# Shaping a nanobody against an Actinomycetes NUDIX hydrolase

The target, a NUDIX hydrolase from Actinomycetes or possibly one domain of it: MGYVGSDLWELRQLVGHRLLALPGAQVIVLDSEGNALFQRRVDTGLWEIPAGSCEPGSSFAQTAVIELIEETGLSVDERDLEPFACLSAAEHHILEYPNGDRVHAFAMCFVVHTWTGSLRAEADEVVEFRWAPLIAPPSPTHGPTLEVLRLFDAYAASGRFQAG

The starting nanobody, numbered sequentially along its chain: QVQLVESGGGLVQAGGSLRLSCAASGFTAKIKRMWWYRQAPGKEREWVAAILASSGTSWYADSVKGRFTISRDNAKNTVYLQMNSLKPEDTAVYYCNVKTKVYSGIYDSYWGQGTQVTVSA

A model of the two together, with the target as the first chain:
């Protein structure tokens, strides 16, 4: 639930805890050794990849750039983002919050191999970072992140965009 | 109590400049993004410019690129919009919007009451 007087708070007063559809973006940052960047969330204690919801005025790619720099301090060029999947299936991407609110997230998933800047945890969001192989993500792992990793494996094997 | 107070609007002739300010107060959650929108009479509200509080990275709508500059002062929780080379088409109510992260990748936004900008031919 948002703060009193926010857009989200006002919407929830009208619709209660009904399921809302929300667009977002997620990013695999992949180094030359094949290790991906994972972050452990302050709020859940779970490991995931950088991600966040889209806002009016931003595209999926812009959202990915914004979330990456905000959460990790790493800057990327939109042109270096490679879309590989959309994670949308309700069985994999329904998010529930402690107050009972639910969203069905529709996330465009990108991989990027080139960035600038140095890792900097946003202290109220990220506890720590870890570089780890995609086949051995840090535990405990956010469930939707595991599905994104499976979609990436399928993309890497086929060269085809994955609709998950 | 959360407040967003816009100021700096007014009447200006084409080719002129105005500087808008939006002061944010009463937030307990960290402000992550600060945006400007505008709405001309009879039109949908449209995005103008955005800035990240953390890095200062900024973006602009095509219609204002090169003429408008967004900036922020994190110590004052204030966002600015410097508007140069104003055109009659820029006439609108300008709204400040700030975004906080509510939960796990979810943002919420807050709107100011708006400030009128009128650009005469």

Nothing here is measured in a laboratory: every structure and every outcome is a computed prediction.

## CDR3 along the target's Ser53

The binder's Tyr107, in CDR3, rests against target Glu67, hydrogen-bonds to Glu70 and reaches Ser53 through its backbone. Does p.Tyr107His outperform the starting design, our template, at binding?

No, they are predicted to perform alike, so the template stays. Histidine keeps the Ser53 bond and finds target Glu125, but the binder shifts and loses hydrogen bonds to target Asp7 and Asp43. Gains and losses may roughly cancel.

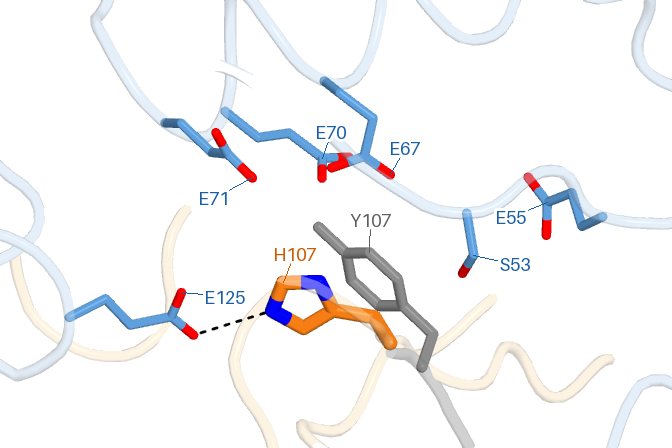
The p.Tyr107His change, with the old side chain gray, the new one orange, and target residues including Ser53, Glu70 and Glu125 blue. Each close-up shows one of several predicted models, with close polar atoms joined by dashes; only those that persist from model to model count as bonds in the text.

Nearby, binder Ser109 pairs backbone to backbone with target Asp7. What consequence does p.Ser109Lys have when p.Tyr107Ala also removes the ring lying against Glu67?

Predicted binding becomes weaker, and neither change is kept. The variant cannot be placed reliably on the target, so contacts offer no explanation, and either change could be responsible.

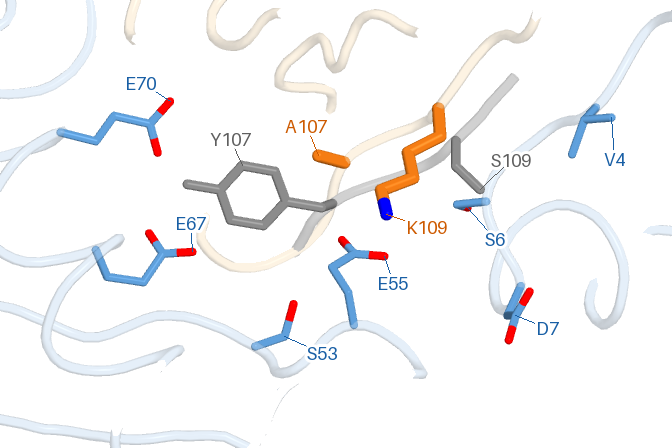
The p.Ser109Lys and p.Tyr107Ala changes, with target Asp7, Ser53, Glu67 and Glu70.

Binder Ala29 touches target Tyr3 and bonds to it through the backbone, while binder Gly105 makes backbone hydrogen bonds with target Ser53. Would p.Ala29Val with p.Gly105Ser tighten or loosen the grip?

Tighten it, by prediction, and this variant becomes the template. Ser105 preserves the Ser53 bonds, whereas Val29 only grazes Tyr3. Binder Arg33 and Tyr107 now reach target Glu55, though a few other CDR3 contacts lapse. The loops may settle more favorably, but we cannot credit either change alone.

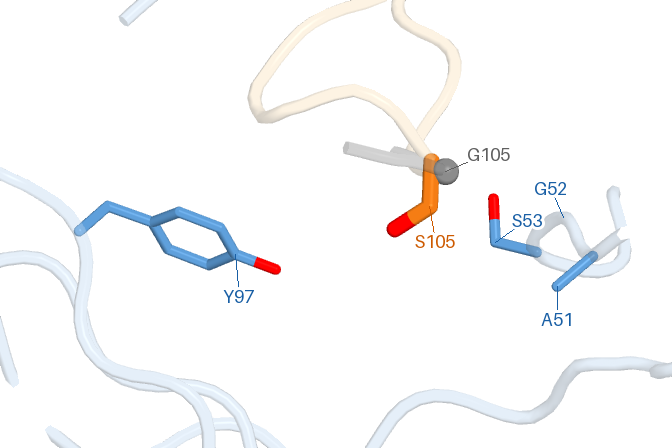
The p.Gly105Ser change, with target Ala51, Gly52, Ser53 and Tyr97.

Binder Ile106 nestles among target Leu22, Tyr97 and Val103. Is the p.Ile106Leu variant a stronger binder than the template?

No, it is predicted to be equivalent, and isoleucine stays. Leucine retains Leu22 and Tyr97 and trades Val103 for target Leu8. This hydrophobic patch seems to accept either branching pattern.

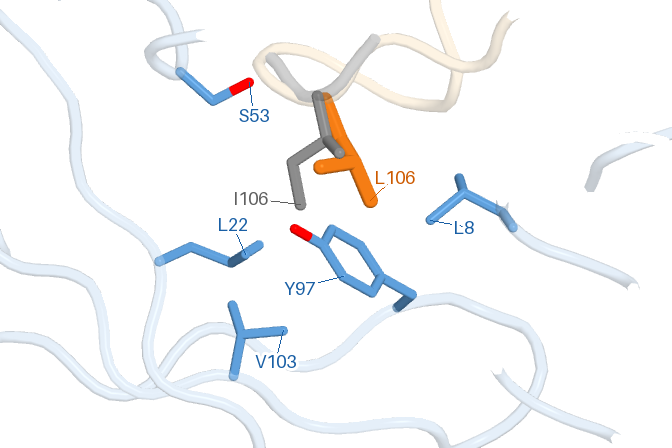
The p.Ile106Leu change, with target Leu8, Leu22, Tyr97 and Val103.

## The acidic helix and its surroundings

Binder Arg33, in CDR1, forms salt bridges with target Glu55 and with Glu67 and Glu70 on a target helix. Does p.Arg33Leu outperform the template?

Yes, it is predicted to bind better, and it becomes the template. Leucine leans on target Ile66, while binder Lys32 and Lys101 take up salt bridges with Glu70. In this setting, the binder plausibly gains a hydrophobic contact while its lysines cover for the missing charge.

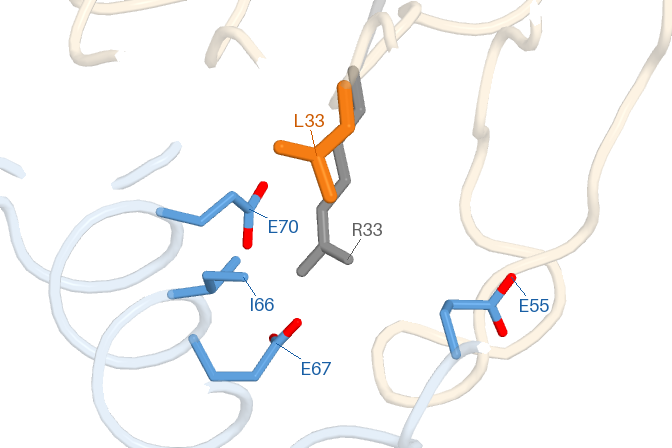
The p.Arg33Leu change, with target Glu55, Ile66, Glu67 and Glu70.

Binder Lys30 pairs with target Glu122, and binder Lys101 with target Glu67, Glu70, Glu71 and Glu125. Binder Tyr103 lies against target Tyr97 and hydrogen-bonds to Asp101. What happens to binding with p.Lys30Asn, p.Lys101Trp and p.Tyr103Trp together?

It becomes far weaker in the prediction, and the template stands. No trustworthy arrangement of the complex emerges. Removing positive charges from so acidic a surface is a likely cost, though the bulky tryptophans could also contribute.

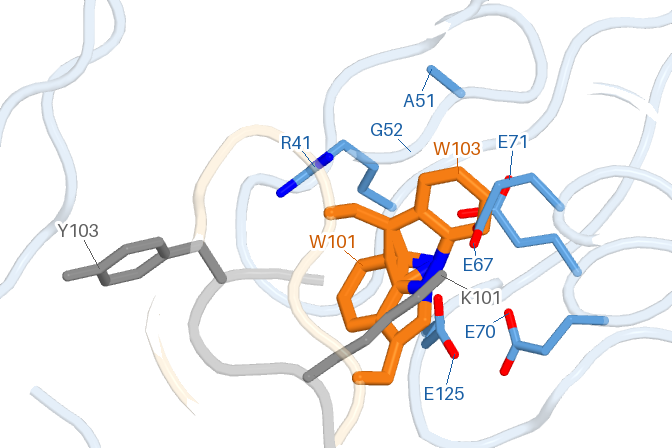
The p.Tyr103Trp and p.Lys101Trp changes, laid onto the template's pose, with target Arg41, Glu67, Glu70, Glu71 and Glu125.

Binder Tyr107 now sits against target Glu55 and Glu67, with a hydrogen bond to Glu67 and its backbone bond to Ser53. Would p.Tyr107Ile tighten or loosen the grip?

Loosen it greatly, the model predicts, so tyrosine stays. The variant's placement is too uncertain to read. Perhaps, with leucine at binder position 33, losing the tyrosine leaves these glutamates short of polar partners.

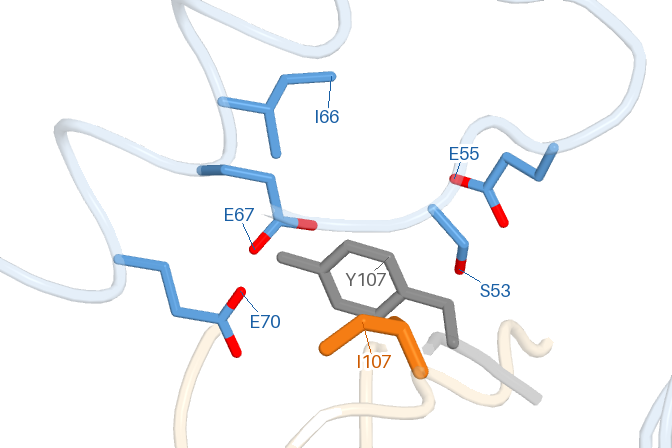
The p.Tyr107Ile change, with target Ser53, Glu55, Glu67 and Glu70.

Along the helix, binder Leu33 contacts target Ile66, and Thr57 of CDR2 just brushes target Ile69. Binder Tyr103 still meets target Tyr97 and Asp101. Do p.Leu33Tyr, p.Thr57Leu and p.Tyr103Ile make a stronger binder?

No, a far weaker one by prediction, and all are discarded. Isoleucine cannot supply Tyr103's side-chain hydrogen bond, but without a dependable structure this round cannot tell us which change matters.

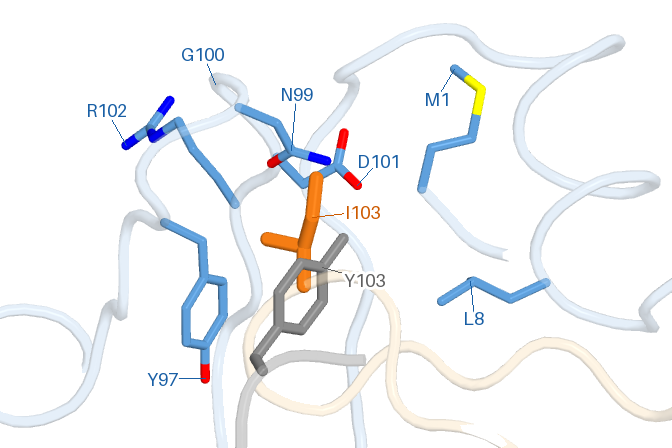
The p.Tyr103Ile change, laid onto the template's pose, with target Leu8, Tyr97 and Asp101.

Binder Tyr110 covers target Tyr3, Gly5 and Ser6 and hydrogen-bonds to the Tyr3 backbone. Does p.Tyr110Ile, joined by p.Thr57Val at the light contact with Ile69, outperform the template?

No, it is predicted to underperform by a wide margin, and the template stays. The binder shifts: Val57 meets target Arg120, Ile110 finds no lasting partner, and binder Lys30 and Lys32 lose salt bridges. Losing the tyrosine may release an anchor, although this round does not isolate it.

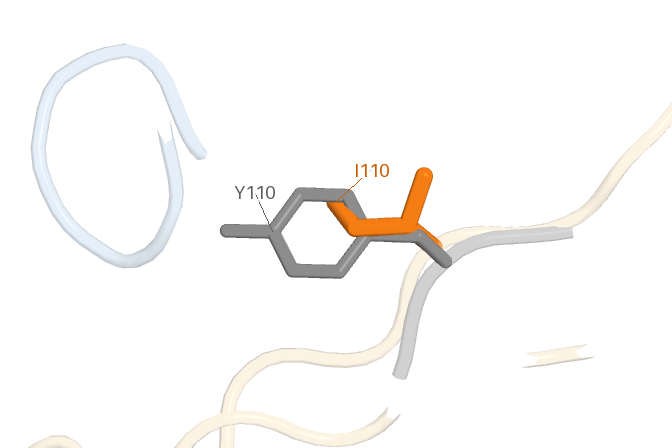
The p.Tyr110Ile change, with the old binder laid onto the new pose.

The template still has Leu33 on target Ile66, Thr57 near target Ile69, and Tyr107 against target Glu55 and Glu67. What consequence do p.Leu33Arg, p.Thr57Asp and p.Tyr107Ile have together?

Predicted binding becomes stronger, and all three enter the template. Arg33 regains its salt bridges with Glu55, Glu67 and Glu70. Ile107 keeps the Ser53 backbone bond and the Glu55 contact, while Asp57 hardly reaches Ile69.

Notice that this same isoleucine fares badly alongside Leu33. One reading is that the glutamates need a polar partner from position 33 or 107, and that arginine serves best beside the smaller isoleucine. Asp57 may contribute too.

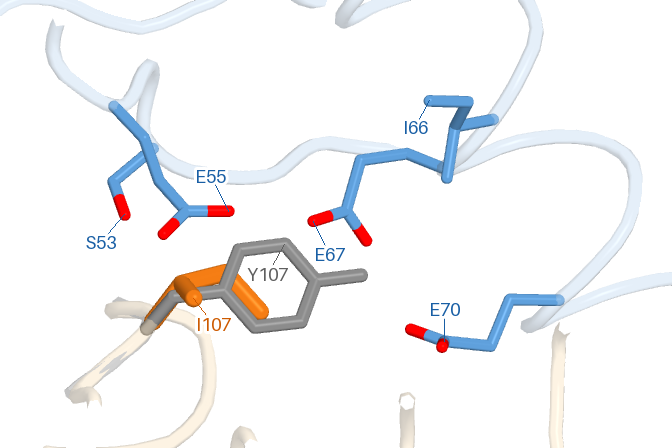
The p.Tyr107Ile change, with target Ser53, Glu55, Ile66, Glu67 and Glu70.

Binder Trp59, in CDR2, lies against target Ile69. Would p.Trp59Tyr tighten or loosen the grip?

Loosen it sharply, according to the prediction, so tryptophan remains. Tyrosine holds no stable contact with the target, and binder Leu52 loses Ile69 as well. The broader indole ring probably holds this small hydrophobic cluster together.

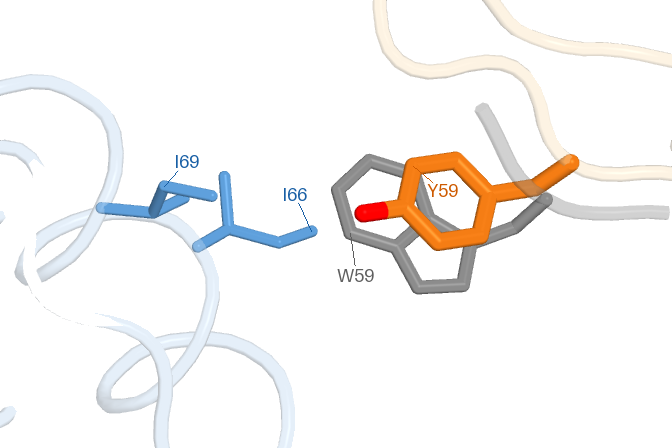
The p.Trp59Tyr change, with target Ile66 and Ile69.

## The target's loops and the Ser53 strand

Binder Lys30 forms a salt bridge with Glu122 and touches Asp124 in an acidic target loop, while binder Ile107 meets target Ser53 and Glu55. Is the variant with p.Lys30Glu and p.Ile107Tyr a stronger binder?

No, it is computed to be much weaker and is set aside. Glu30 places a negative charge near Asp124, and in the shifted complex Tyr107 bonds to target Glu125 while binder Lys32 loses Glu122. Charge repulsion is the natural suspect, since earlier templates accommodate Tyr107, but the changes are not separated here.

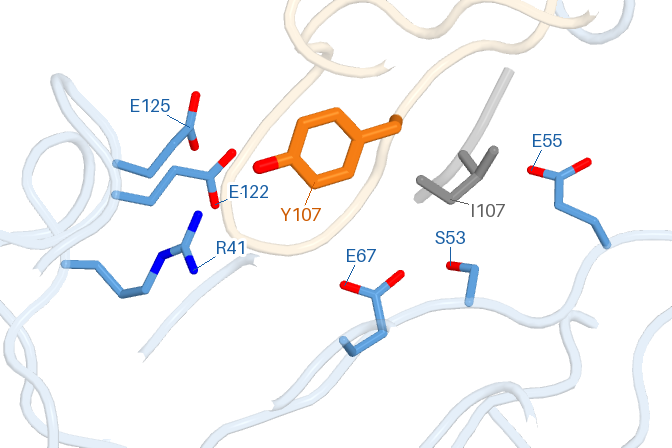
The p.Ile107Tyr change, with target Ser53, Glu55, Glu122 and Glu125.

Binder Tyr110 still spans Tyr3, Gly5 and Ser6 in the target's N-terminal loop. Does p.Tyr110Ile on its own outperform the template?

No, its predicted binding falls far short, and tyrosine is retained. Isoleucine touches Tyr3 and Ser6 but loses Gly5 and the hydrogen bond to the Tyr3 backbone. With the change isolated, we can infer that this loop suits a flat ring tipped with a hydroxyl.

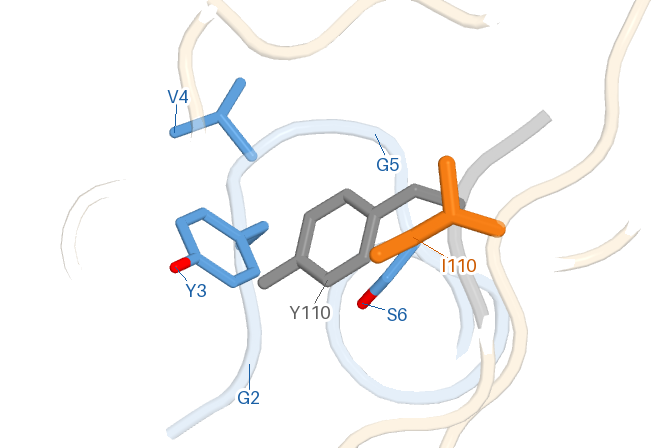
The p.Tyr110Ile change, with target Gly2 through Ser6.

Binder Ser105 pairs its backbone with that of target Ser53. What does p.Ser105Ala do to binding?

Essentially nothing, by prediction, and serine stays. Alanine makes the same backbone bond, suggesting that the serine hydroxyl adds little.

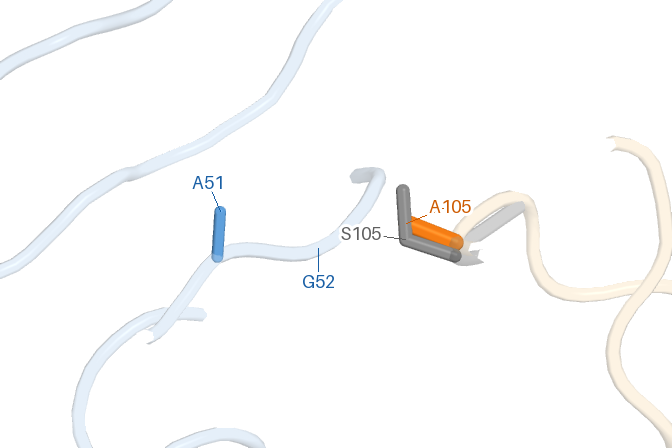
The p.Ser105Ala change, with target Ala51 and Gly52.

Binder Lys30 pairs with target Glu122, and binder Lys32 with Glu122, Asp124 and Glu125. Binder Ser104 hydrogen-bonds to target Arg41 and Asp43. Would p.Lys30His, p.Lys32Arg and p.Ser104Asn tighten or loosen the grip?

Loosen it considerably, in the model, so the template holds. His30 hydrogen-bonds to Asp124, Arg32 keeps a salt bridge only with Glu125, and Asn104 preserves the serine's bonds. The thinner network of charge pairs is a likely cause, though no single change can be blamed.

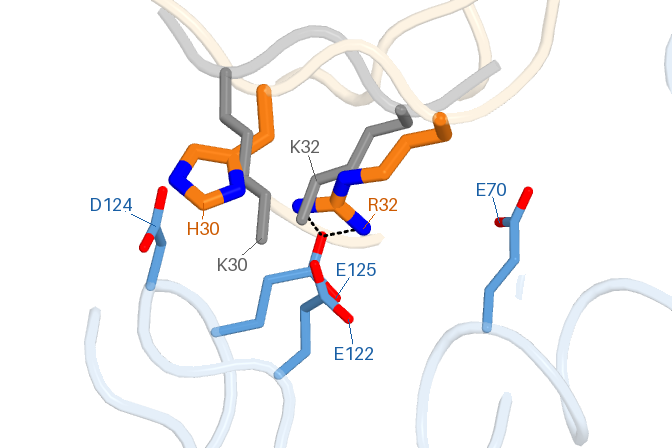
The p.Lys32Arg and p.Lys30His changes, with target Glu70, Glu122, Asp124 and Glu125.

## The interface as a whole

The best design comes from the tenth round. It differs from the start by p.Ala29Val, p.Thr57Asp, p.Gly105Ser and p.Tyr107Ile, and is predicted to bind far better, with a confidently modelled interface.

Its sequence: QVQLVESGGGLVQAGGSLRLSCAASGFTVKIKRMWWYRQAPGKEREWVAAILASSGDSWYADSVKGRFTISRDNAKNTVYLQMNSLKPEDTAVYYCNVKTKVYSSIIDSYWGQGTQVTVSA

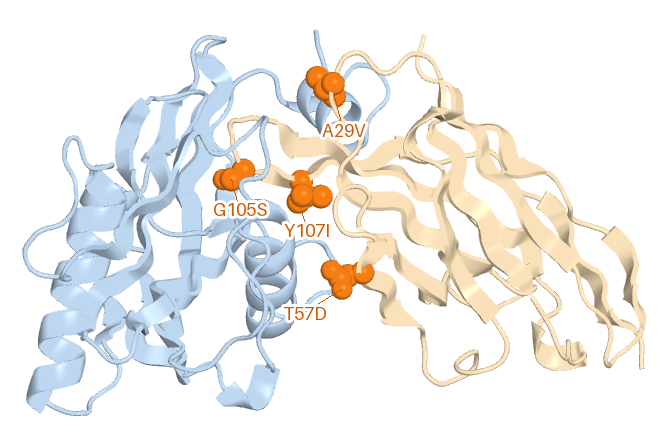
The whole final complex, with the target pale blue, the binder pale orange and the side chains that differ from the start as orange spheres.

So what does this target want? The predictions favor positive charge facing its acidic helix and loop, supplied by binder Lys30, Lys32 and Lys101, although these are only ever changed in combinations. They favor tryptophan at binder position 59 against target Ile69, and tyrosine at 110 along the target's N-terminal loop, each supported by a single change. Binder Tyr103 also looks worth keeping, on less direct evidence.

Binder positions 33 and 107 appear best chosen together: leucine with tyrosine works, and arginine with isoleucine does better in the company of Asp57. Position 105 binds through its backbone and accepts serine or alanine, while 106 takes either isoleucine or leucine.

The predictions argue against an acidic residue at binder position 30, stripping away the lysines, shrinking the aromatics at 59 or 110, and leaving both 33 and 107 without a polar side chain.